# Design review: a nanobody against an Anaerolineae DUF2190 family protein

Target sequence: MSERTNVSNIGVGGEYRTYKIDNSTITYDRTKTNGSAQVGLAVTFSGDETVALTADGDAVVGKLIKVEADNKATVQTDGTMTFGKGDAATTTRGSKIVGALGAASAKGYIRSVNTAVAAELGKARGRIENVATATAIVVSL

Starting nanobody (VHH): EVQLVESGGGLVQAGESLRLSCAASGSSIKNLGVGWYRQPPGKQREGVAAIYFLEILNYAESVKGRFAISKANAKNTVYLQMNSLRPEDTAVYYCKVQTLDAAYWGQGTQVTVSS

Computed backbone of the complex, before any changes:
């Protein structure tokens, strides 16, 4: 069984926390690397200590790292990490981020905050560092 | 610059299948986001299927289980297998390729599904 404690990885570039999965946007699948087809996607809070994949404008809690058979997720909440760029999304170096939808309205993606929308501005955090690939951006949270 | 040419559209009856192809030139699609979009008559263009971040396959709910997107990097071609077609799948289907700085679109191919 993987560790269930929240662990700070001081000096290795990240902090990791354990949350419940929503069993909807994120599901356990023992046939998948690290226990879920959604590993690597962005997550938000969907309830008390529960995470789901980000929808458009959601606060970004972090990146889904692993899901265990007891429906607990390890999430990287701090440090430098790579996220998927939302479909047709604005991604500007230096911007804070919010959740976004990918192609076909898929959840678990990110974009730059729209500073004209107060609700997003209050949720946004982190900083876009650079564009890694056509579909991926590097973010410091 | 990426150029995209769709083919494989046509008129079919409900329940039949079609396979759309999108041949790309000017750049390799190996590390690019690729997808299919459609514009039904009188409606806005909507995403249908994509291979994107981490090679994750994304599908619109309305086509999940019926459509399958694939990519042949050696042929620089994107495919959409459309099974169990319904009249509401009638649309112009567009291929999209996402690069670092731009999205490129094909000219579209018409799919018409009669009842």
């Amino acid at each position: 069984m993987s560790e269930r404690t929240n662990v700070s990885n001081i000096g290795v570039g990240g902090e990791y926390r354990t949350y419940k999965i929503d069993n909807s946007t994120i599901t356990y699948d023992r046939t998948k690397t690290n226990g879920s087809a959604q590993v690597g996607l962005a997550v938000t809070f969907s309830g008390d200590e529960t995470v789901a994949l980000t929808a458009d404008g959601d606060a970004v809690v972090g990146k889904l790292i692993k899901v265990e058979a007891d429906n607990k997720a390890t999430v990287q909440t701090d440090g430098t990490m790579t996220f998927g760029k939302g479909d047709a999304a604005t991604t500007t170096r230096g911007s804070k981020i919010v959740g976004a939808l990918g192609a076909a309205s898929a959840k678990g993606y990110i974009r730059s905050v729209n500073t004209a929308v107060a609700a997003e501005l209050g949720k946004a955090r982190g900083r876009i560092e650079n564009v890694a690939t056509a579909t991926a951006i590097v973010v410091s949270l | 610059e990426v150029q995209l040419v769709e083919s494989g559209g046509g008129l079919v009856q409900a329940g039949e299948s079609l396979r759309l192809s999108c041949a790309a030139s000017g750049s390799s699609i190996k590390n690019l986001g690729v997808g299919w979009y459609r514009q039904p008559p009188g409606k806005q263009r909507e995403g249908v299927a994509a291979i994107y971040f981490l090679e994750i396959l994304n599908y619109a709910e309305s086509v999940k289980g019926r459509f399958a997107i694939s990519k042949a990097n050696a042929k620089n071609t994107v495919y959409l297998q459309m099974n169990s077609l319904r009249p509401e799948d009638t649309a112009v289907y567009y291929c999209k390729v996402q690069t670092l700085d731009a999205a490129y679109w094909g000219q579209g191919t018409q799919v018409t599904v009669s009842s």

The site on this DUF2190 family protein combines strand residues, including Leu41, Thr82 to Gly84, Tyr109 and Val131 to Thr133, with loops carrying Ala37 to Val39, Lys85, Asp87, Ala103, Ala106 and Thr135. Nothing here is measured: structures and binding effects are all computational predictions.

Numbering is sequential along each chain and follows no antibody scheme. Every edit is to the binder, and each step is compared with the working design, the best one so far.

## 1. Positions 52 and 99

Edits: p.Tyr52Thr and p.Thr99Ile; predicted binding: greatly weakened relative to the starting design. Tyr52 in CDR2 packs against target Tyr109 and Thr135, while Thr99 in CDR3 only grazes target Ala134. The variant has no reliable pose. Losing the ring may matter, but the two edits cannot be separated.

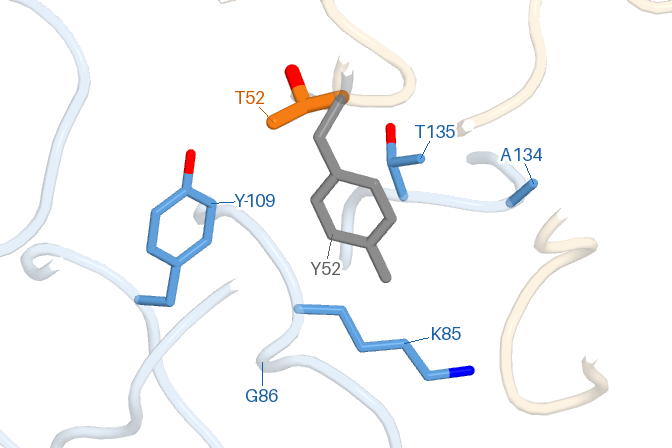
p.Tyr52Thr laid onto the earlier pose near target Tyr109 and Thr135, with the old side chain gray, the new one orange and target residues blue. Here and below, any dashes link polar atoms that lie close in one sampled model; the description keeps to bonds found in a majority of the models.

## 2. Position 100

The p.Leu100Gln variant does essentially nothing to predicted binding. In CDR3, leucine packs against target Val131, Thr133 and Ala134. Glutamine keeps only Val131 but hydrogen-bonds to its backbone, perhaps offsetting the lost packing. The working design stays as it is.

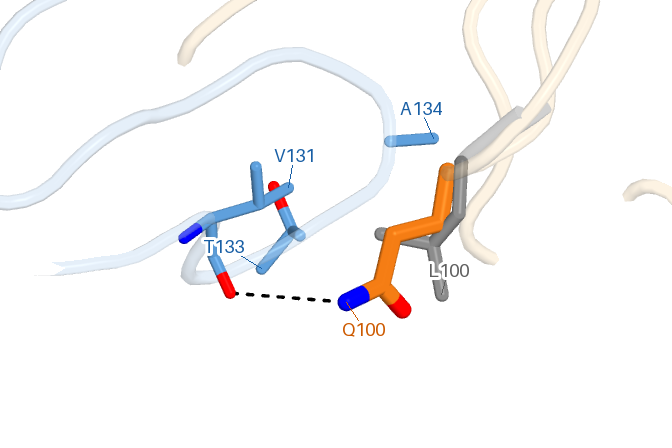
p.Leu100Gln beside target Val131, Thr133 and Ala134.

## 3. Position 56

Grafting p.Ile56Lys onto the working design improves its predicted grip. Isoleucine in CDR2 simply packs against target Leu41. Lysine keeps that contact and adds hydrogen bonds to the backbone of target Ala37 and Val39. Its long hydrocarbon stem and terminal amine seem to suit a hydrophobic patch bordered by accessible carbonyls. The edit is carried forward.

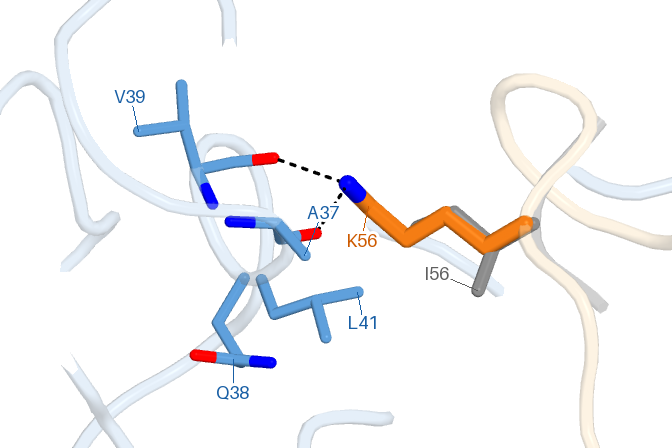
p.Ile56Lys beside target Ala37, Val39 and Leu41.

## 4. Position 99

For p.Thr99Val, the prediction is a severe impairment. Both side chains merely brush target Ala134. Binder Leu100 loses target Thr133, while target Lys85 gains packing from binder Tyr52 and a salt bridge from binder Asp101. These shifts do not readily explain the loss. Valine resembles threonine in shape, so the missing hydroxyl may help organize CDR3.

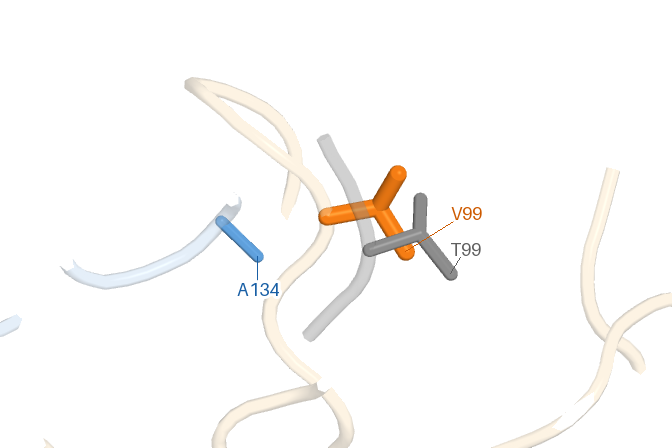
p.Thr99Val beside target Ala134.

## 5. Position 53

Introduce p.Phe53Ala and predicted binding declines steeply. The CDR2 phenylalanine lies against target Leu41, Thr82, Phe83, Gly84, Tyr109, Thr135 and Ala136; alanine reaches only Thr135. Binder Tyr52 picks up target Ala103, apparently too little to replace a ring that covers so much surface.

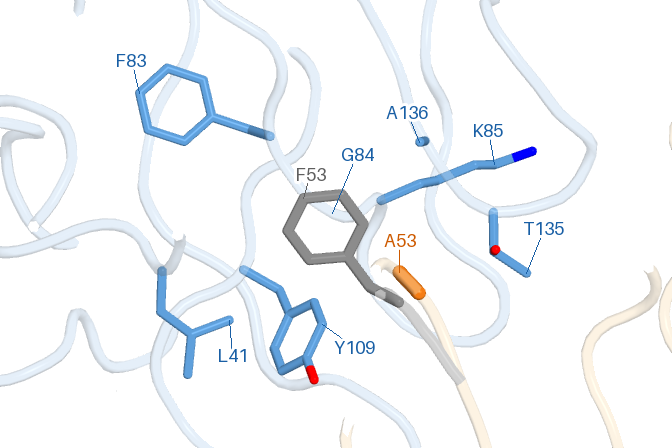
p.Phe53Ala among target Leu41, Phe83, Gly84, Tyr109, Thr135 and Ala136.

## 6. Positions 56 and 99

Edits: p.Lys56Pro and p.Thr99Ser; predicted binding: far weaker, with no dependable pose. Proline cannot supply lysine's hydrogen bonds to target Ala37 and Val39, and it constrains the backbone. Serine keeps a hydroxyl near where threonine grazes target Ala134, but lacks the methyl. Either edit could contribute.

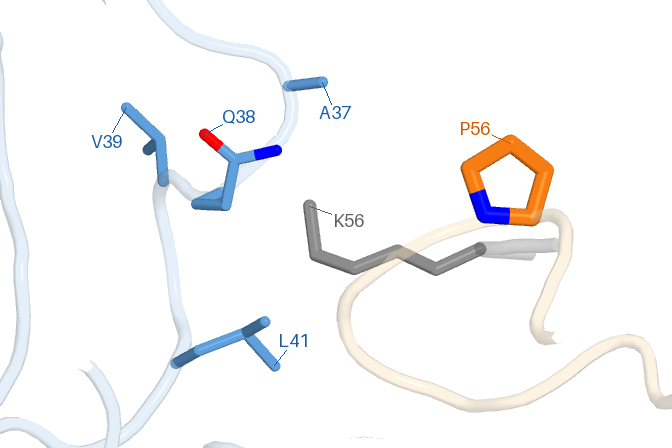
p.Lys56Pro laid onto the earlier pose near target Ala37, Val39 and Leu41.

## 7. Positions 56 and 98

Together, p.Lys56Arg and p.Gln98Trp do little to predicted binding. Arginine keeps target Leu41 and the Ala37 hydrogen bond but loses the bond to Val39. In CDR3, Gln98 skims target Ala134, whereas tryptophan hydrogen-bonds to target Asp87 and packs against it and Ala103. Binder Tyr52 gains target Ala103, and binder Leu54 loses target Gly40. Gains and losses may cancel; neither edit is kept.

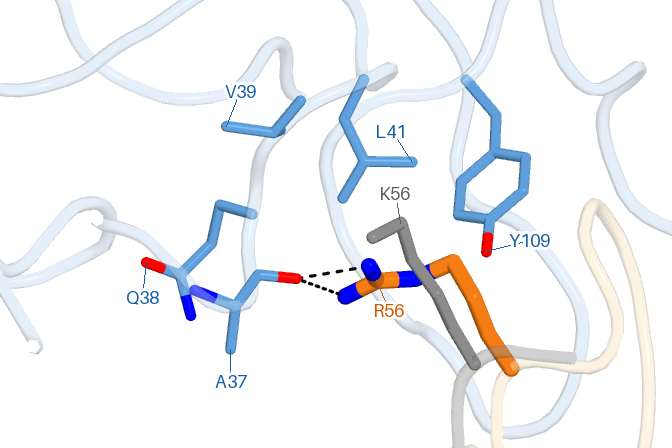
p.Lys56Arg beside target Ala37, Val39 and Leu41.

## 8. Position 53

Grafting on p.Phe53Asp greatly loosens the predicted grip. The variant cannot be placed with confidence. A small, charged carboxylate is costly to bury and probably ill suited to the largely nonpolar surface around target Leu41, Phe83 and Ala136. As with alanine, the broad aromatic face is gone.

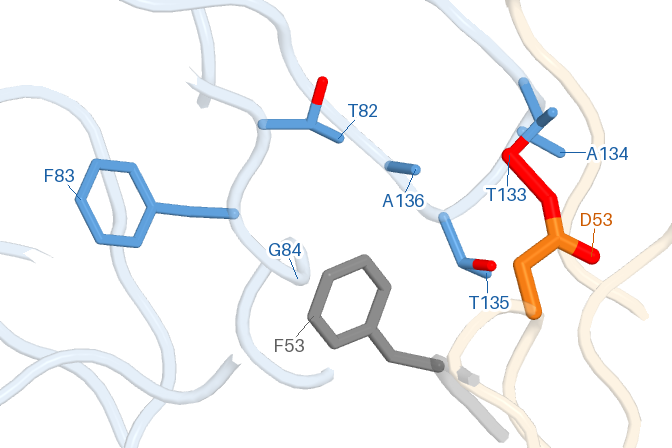
p.Phe53Asp near target Thr82, Phe83, Gly84, Thr135 and Ala136.

## 9. Positions 52 and 59

For p.Tyr52Pro with p.Tyr59Gln, a major impairment is predicted. No trustworthy pose emerges. Both edits remove CDR2 rings: Tyr52 rests on target Tyr109 and Thr135, while Tyr59 hardly meets target Ala104. The contacts point toward position 52, though this pair alone cannot establish that.

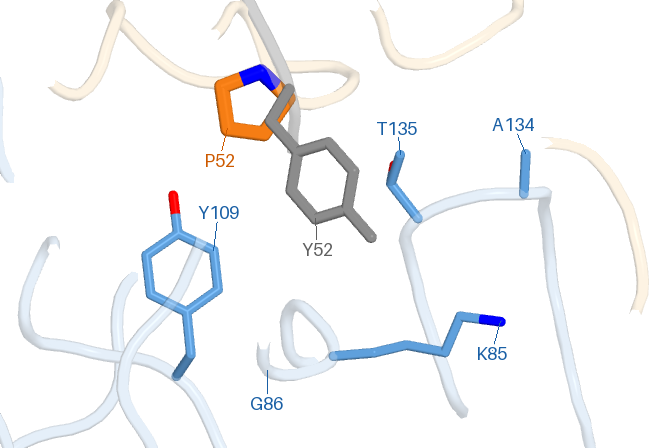
p.Tyr52Pro laid onto the earlier pose near target Lys85, Tyr109 and Thr135.

## 10. Positions 31 and 58

Introduce p.Asn31Leu with p.Asn58Gly and predicted binding falls sharply. Position 31 in CDR1 only grazes target Ala134 with either residue. Asn58 in CDR2 hydrogen-bonds to target Tyr109 and the Ala103 backbone, and packs against Ala106; glycine merely brushes Ala104. Binder Ala50 gains target Ala103. Losing the Asn58 amide is the likelier cause, but it is not isolated.

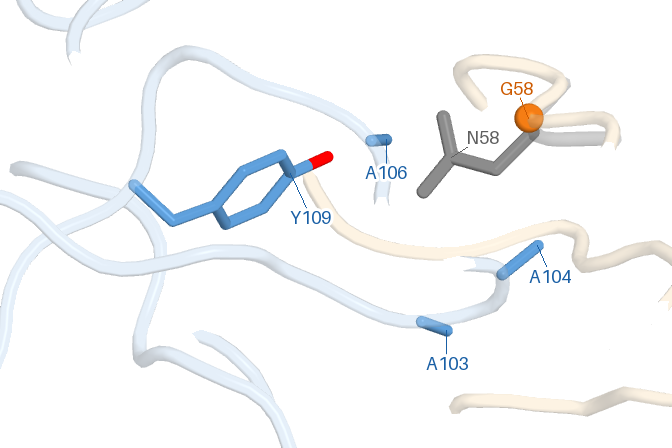
p.Asn58Gly beside target Ala103, Ala104, Ala106 and Tyr109.

## 11. Position 52

Edit: p.Tyr52Pro alone; predicted binding: much weaker, again without a credible pose. This edit is therefore enough to produce a loss like that in step 9. Proline removes the ring that meets target Tyr109 and Thr135, and may also distort the backbone next to binder Phe53.

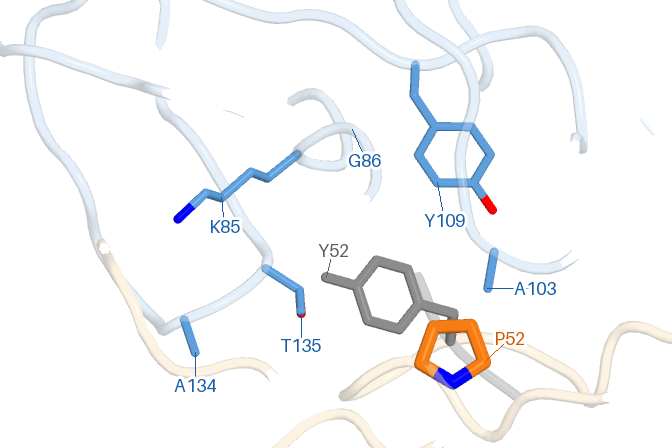
p.Tyr52Pro near target Lys85, Ala103, Tyr109 and Thr135.

## 12. Positions 56 and 59

What p.Lys56Arg with p.Tyr59His does to predicted binding is reduce it. Arginine again holds target Ala37 and Leu41 without the Val39 bond, and binder Leu54 again loses target Gly40. Histidine, like tyrosine, scarcely reaches target Ala104. Arginine's losses may go uncompensated without the tryptophan of step 7, although histidine could also carry a cost.

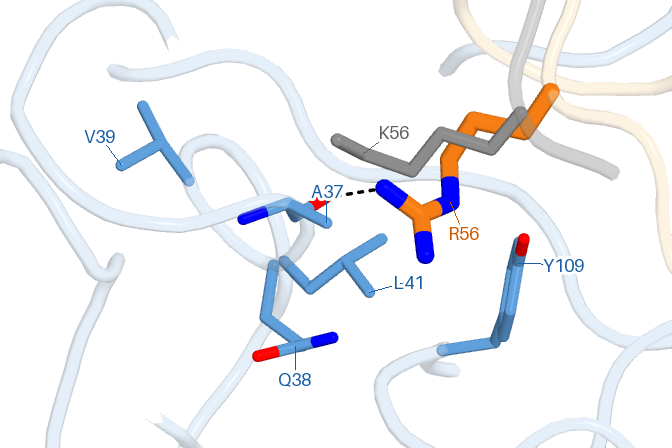
p.Lys56Arg near target Ala37, Val39, Leu41 and Tyr109.

## 13. Positions 52 and 100

Grafting on p.Tyr52Phe and p.Leu100Lys tightens the predicted grip. Phenylalanine keeps the ring and its contact with target Thr135, but trades target Tyr109 for Lys85. Binder Phe53 also loses Tyr109. Lys100 packs against target Val131 and Thr133 as leucine does, presumably leaving its charge in solvent. The contacts do not clearly explain the gain, and neither edit can take sole credit. Both join the working design.

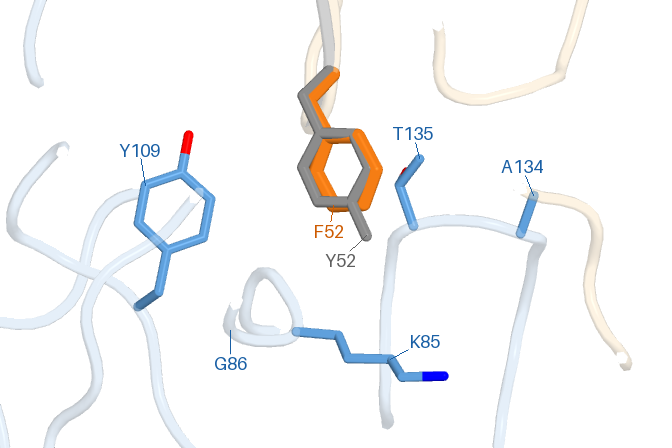
p.Tyr52Phe beside target Lys85, Tyr109 and Thr135.

## 14. Position 56

For p.Lys56Ser, the expected result is a large impairment. Serine loses the backbone bonds to target Ala37 and Val39 and the packing against Leu41, leaving a glancing contact with Tyr109. Binder Phe52 gains target Ala103 and binder Phe53 regains target Tyr109, without making up the loss. Polarity alone seems insufficient here; the side chain also needs reach.

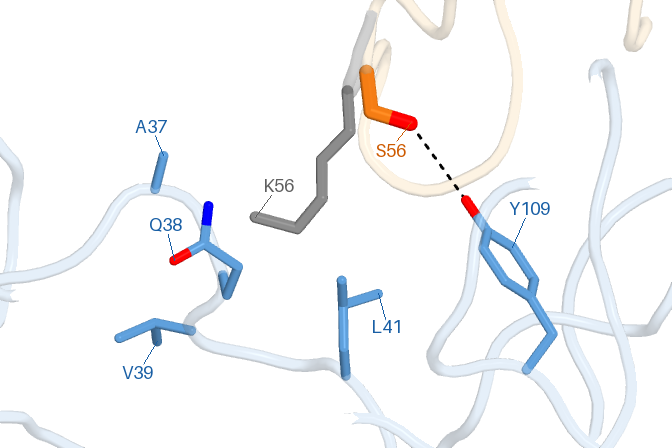
p.Lys56Ser near target Ala37, Val39, Leu41 and Tyr109.

## 15. Positions 54 and 58

Introduce p.Leu54Val with p.Asn58Ser and predicted binding drops markedly. Both edits shorten CDR2 side chains. Valine loses leucine's packing against target Gly40. Serine gives up asparagine's hydrogen bond to target Tyr109 and its packing against Ala106, only skimming that region. Binder Phe53 regains target Tyr109. Either shortening could account for the decline.

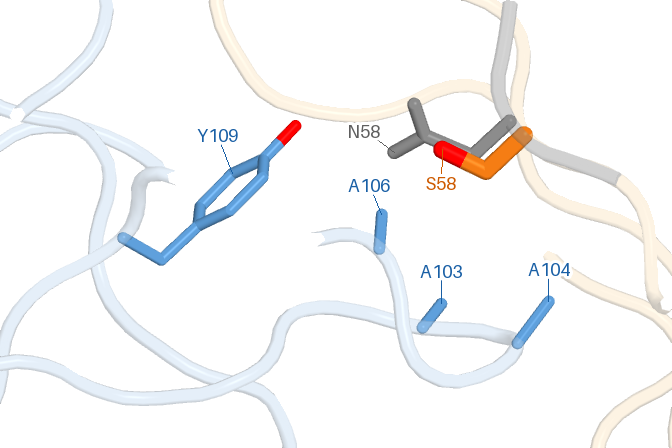
p.Asn58Ser beside target Ala103, Ala104, Ala106 and Tyr109.

## What the target wants

The best design carries p.Ile56Lys, p.Tyr52Phe and p.Leu100Lys. It is predicted to bind far better than the start, with a confidently modelled interface.

Final sequence: EVQLVESGGGLVQAGESLRLSCAASGSSIKNLGVGWYRQPPGKQREGVAAIFFLEKLNYAESVKGRFAISKANAKNTVYLQMNSLRPEDTAVYYCKVQTKDAAYWGQGTQVTVSS

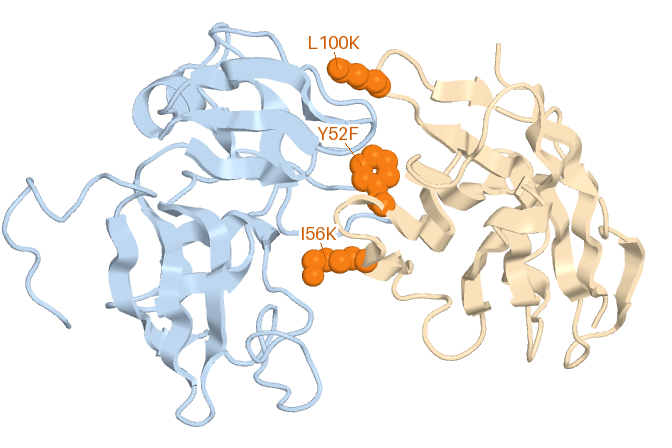
The final complex, with the target pale blue, the binder pale orange and the side chains that differ from the start as orange spheres.

The predictions favor an interface led by CDR2. Binder Phe53 covers the patch around target Leu41, Phe83 and Ala136, and an aromatic residue at 52 rests on target Thr135. Position 56 does best with lysine, which spans target Leu41 to bond with the Ala37 and Val39 backbone. Binder Asn58 and Leu54 look worth keeping for their contacts with target Tyr109 and Gly40, respectively, though both are changed only in paired edits.

Outside CDR2, the binder's framework Tyr37 hydrogen-bonds to target Asp87, and its CDR3 Lys96 forms a salt bridge there; neither is tested by an edit. Binder position 100 accepts leucine, glutamine or, alongside Phe52, lysine against target Val131.

The predictions disfavor small or acidic residues at 53, proline at 52, short side chains at 56 and probably 58, and valine at 99, where threonine seems to matter despite its slight contact with the target.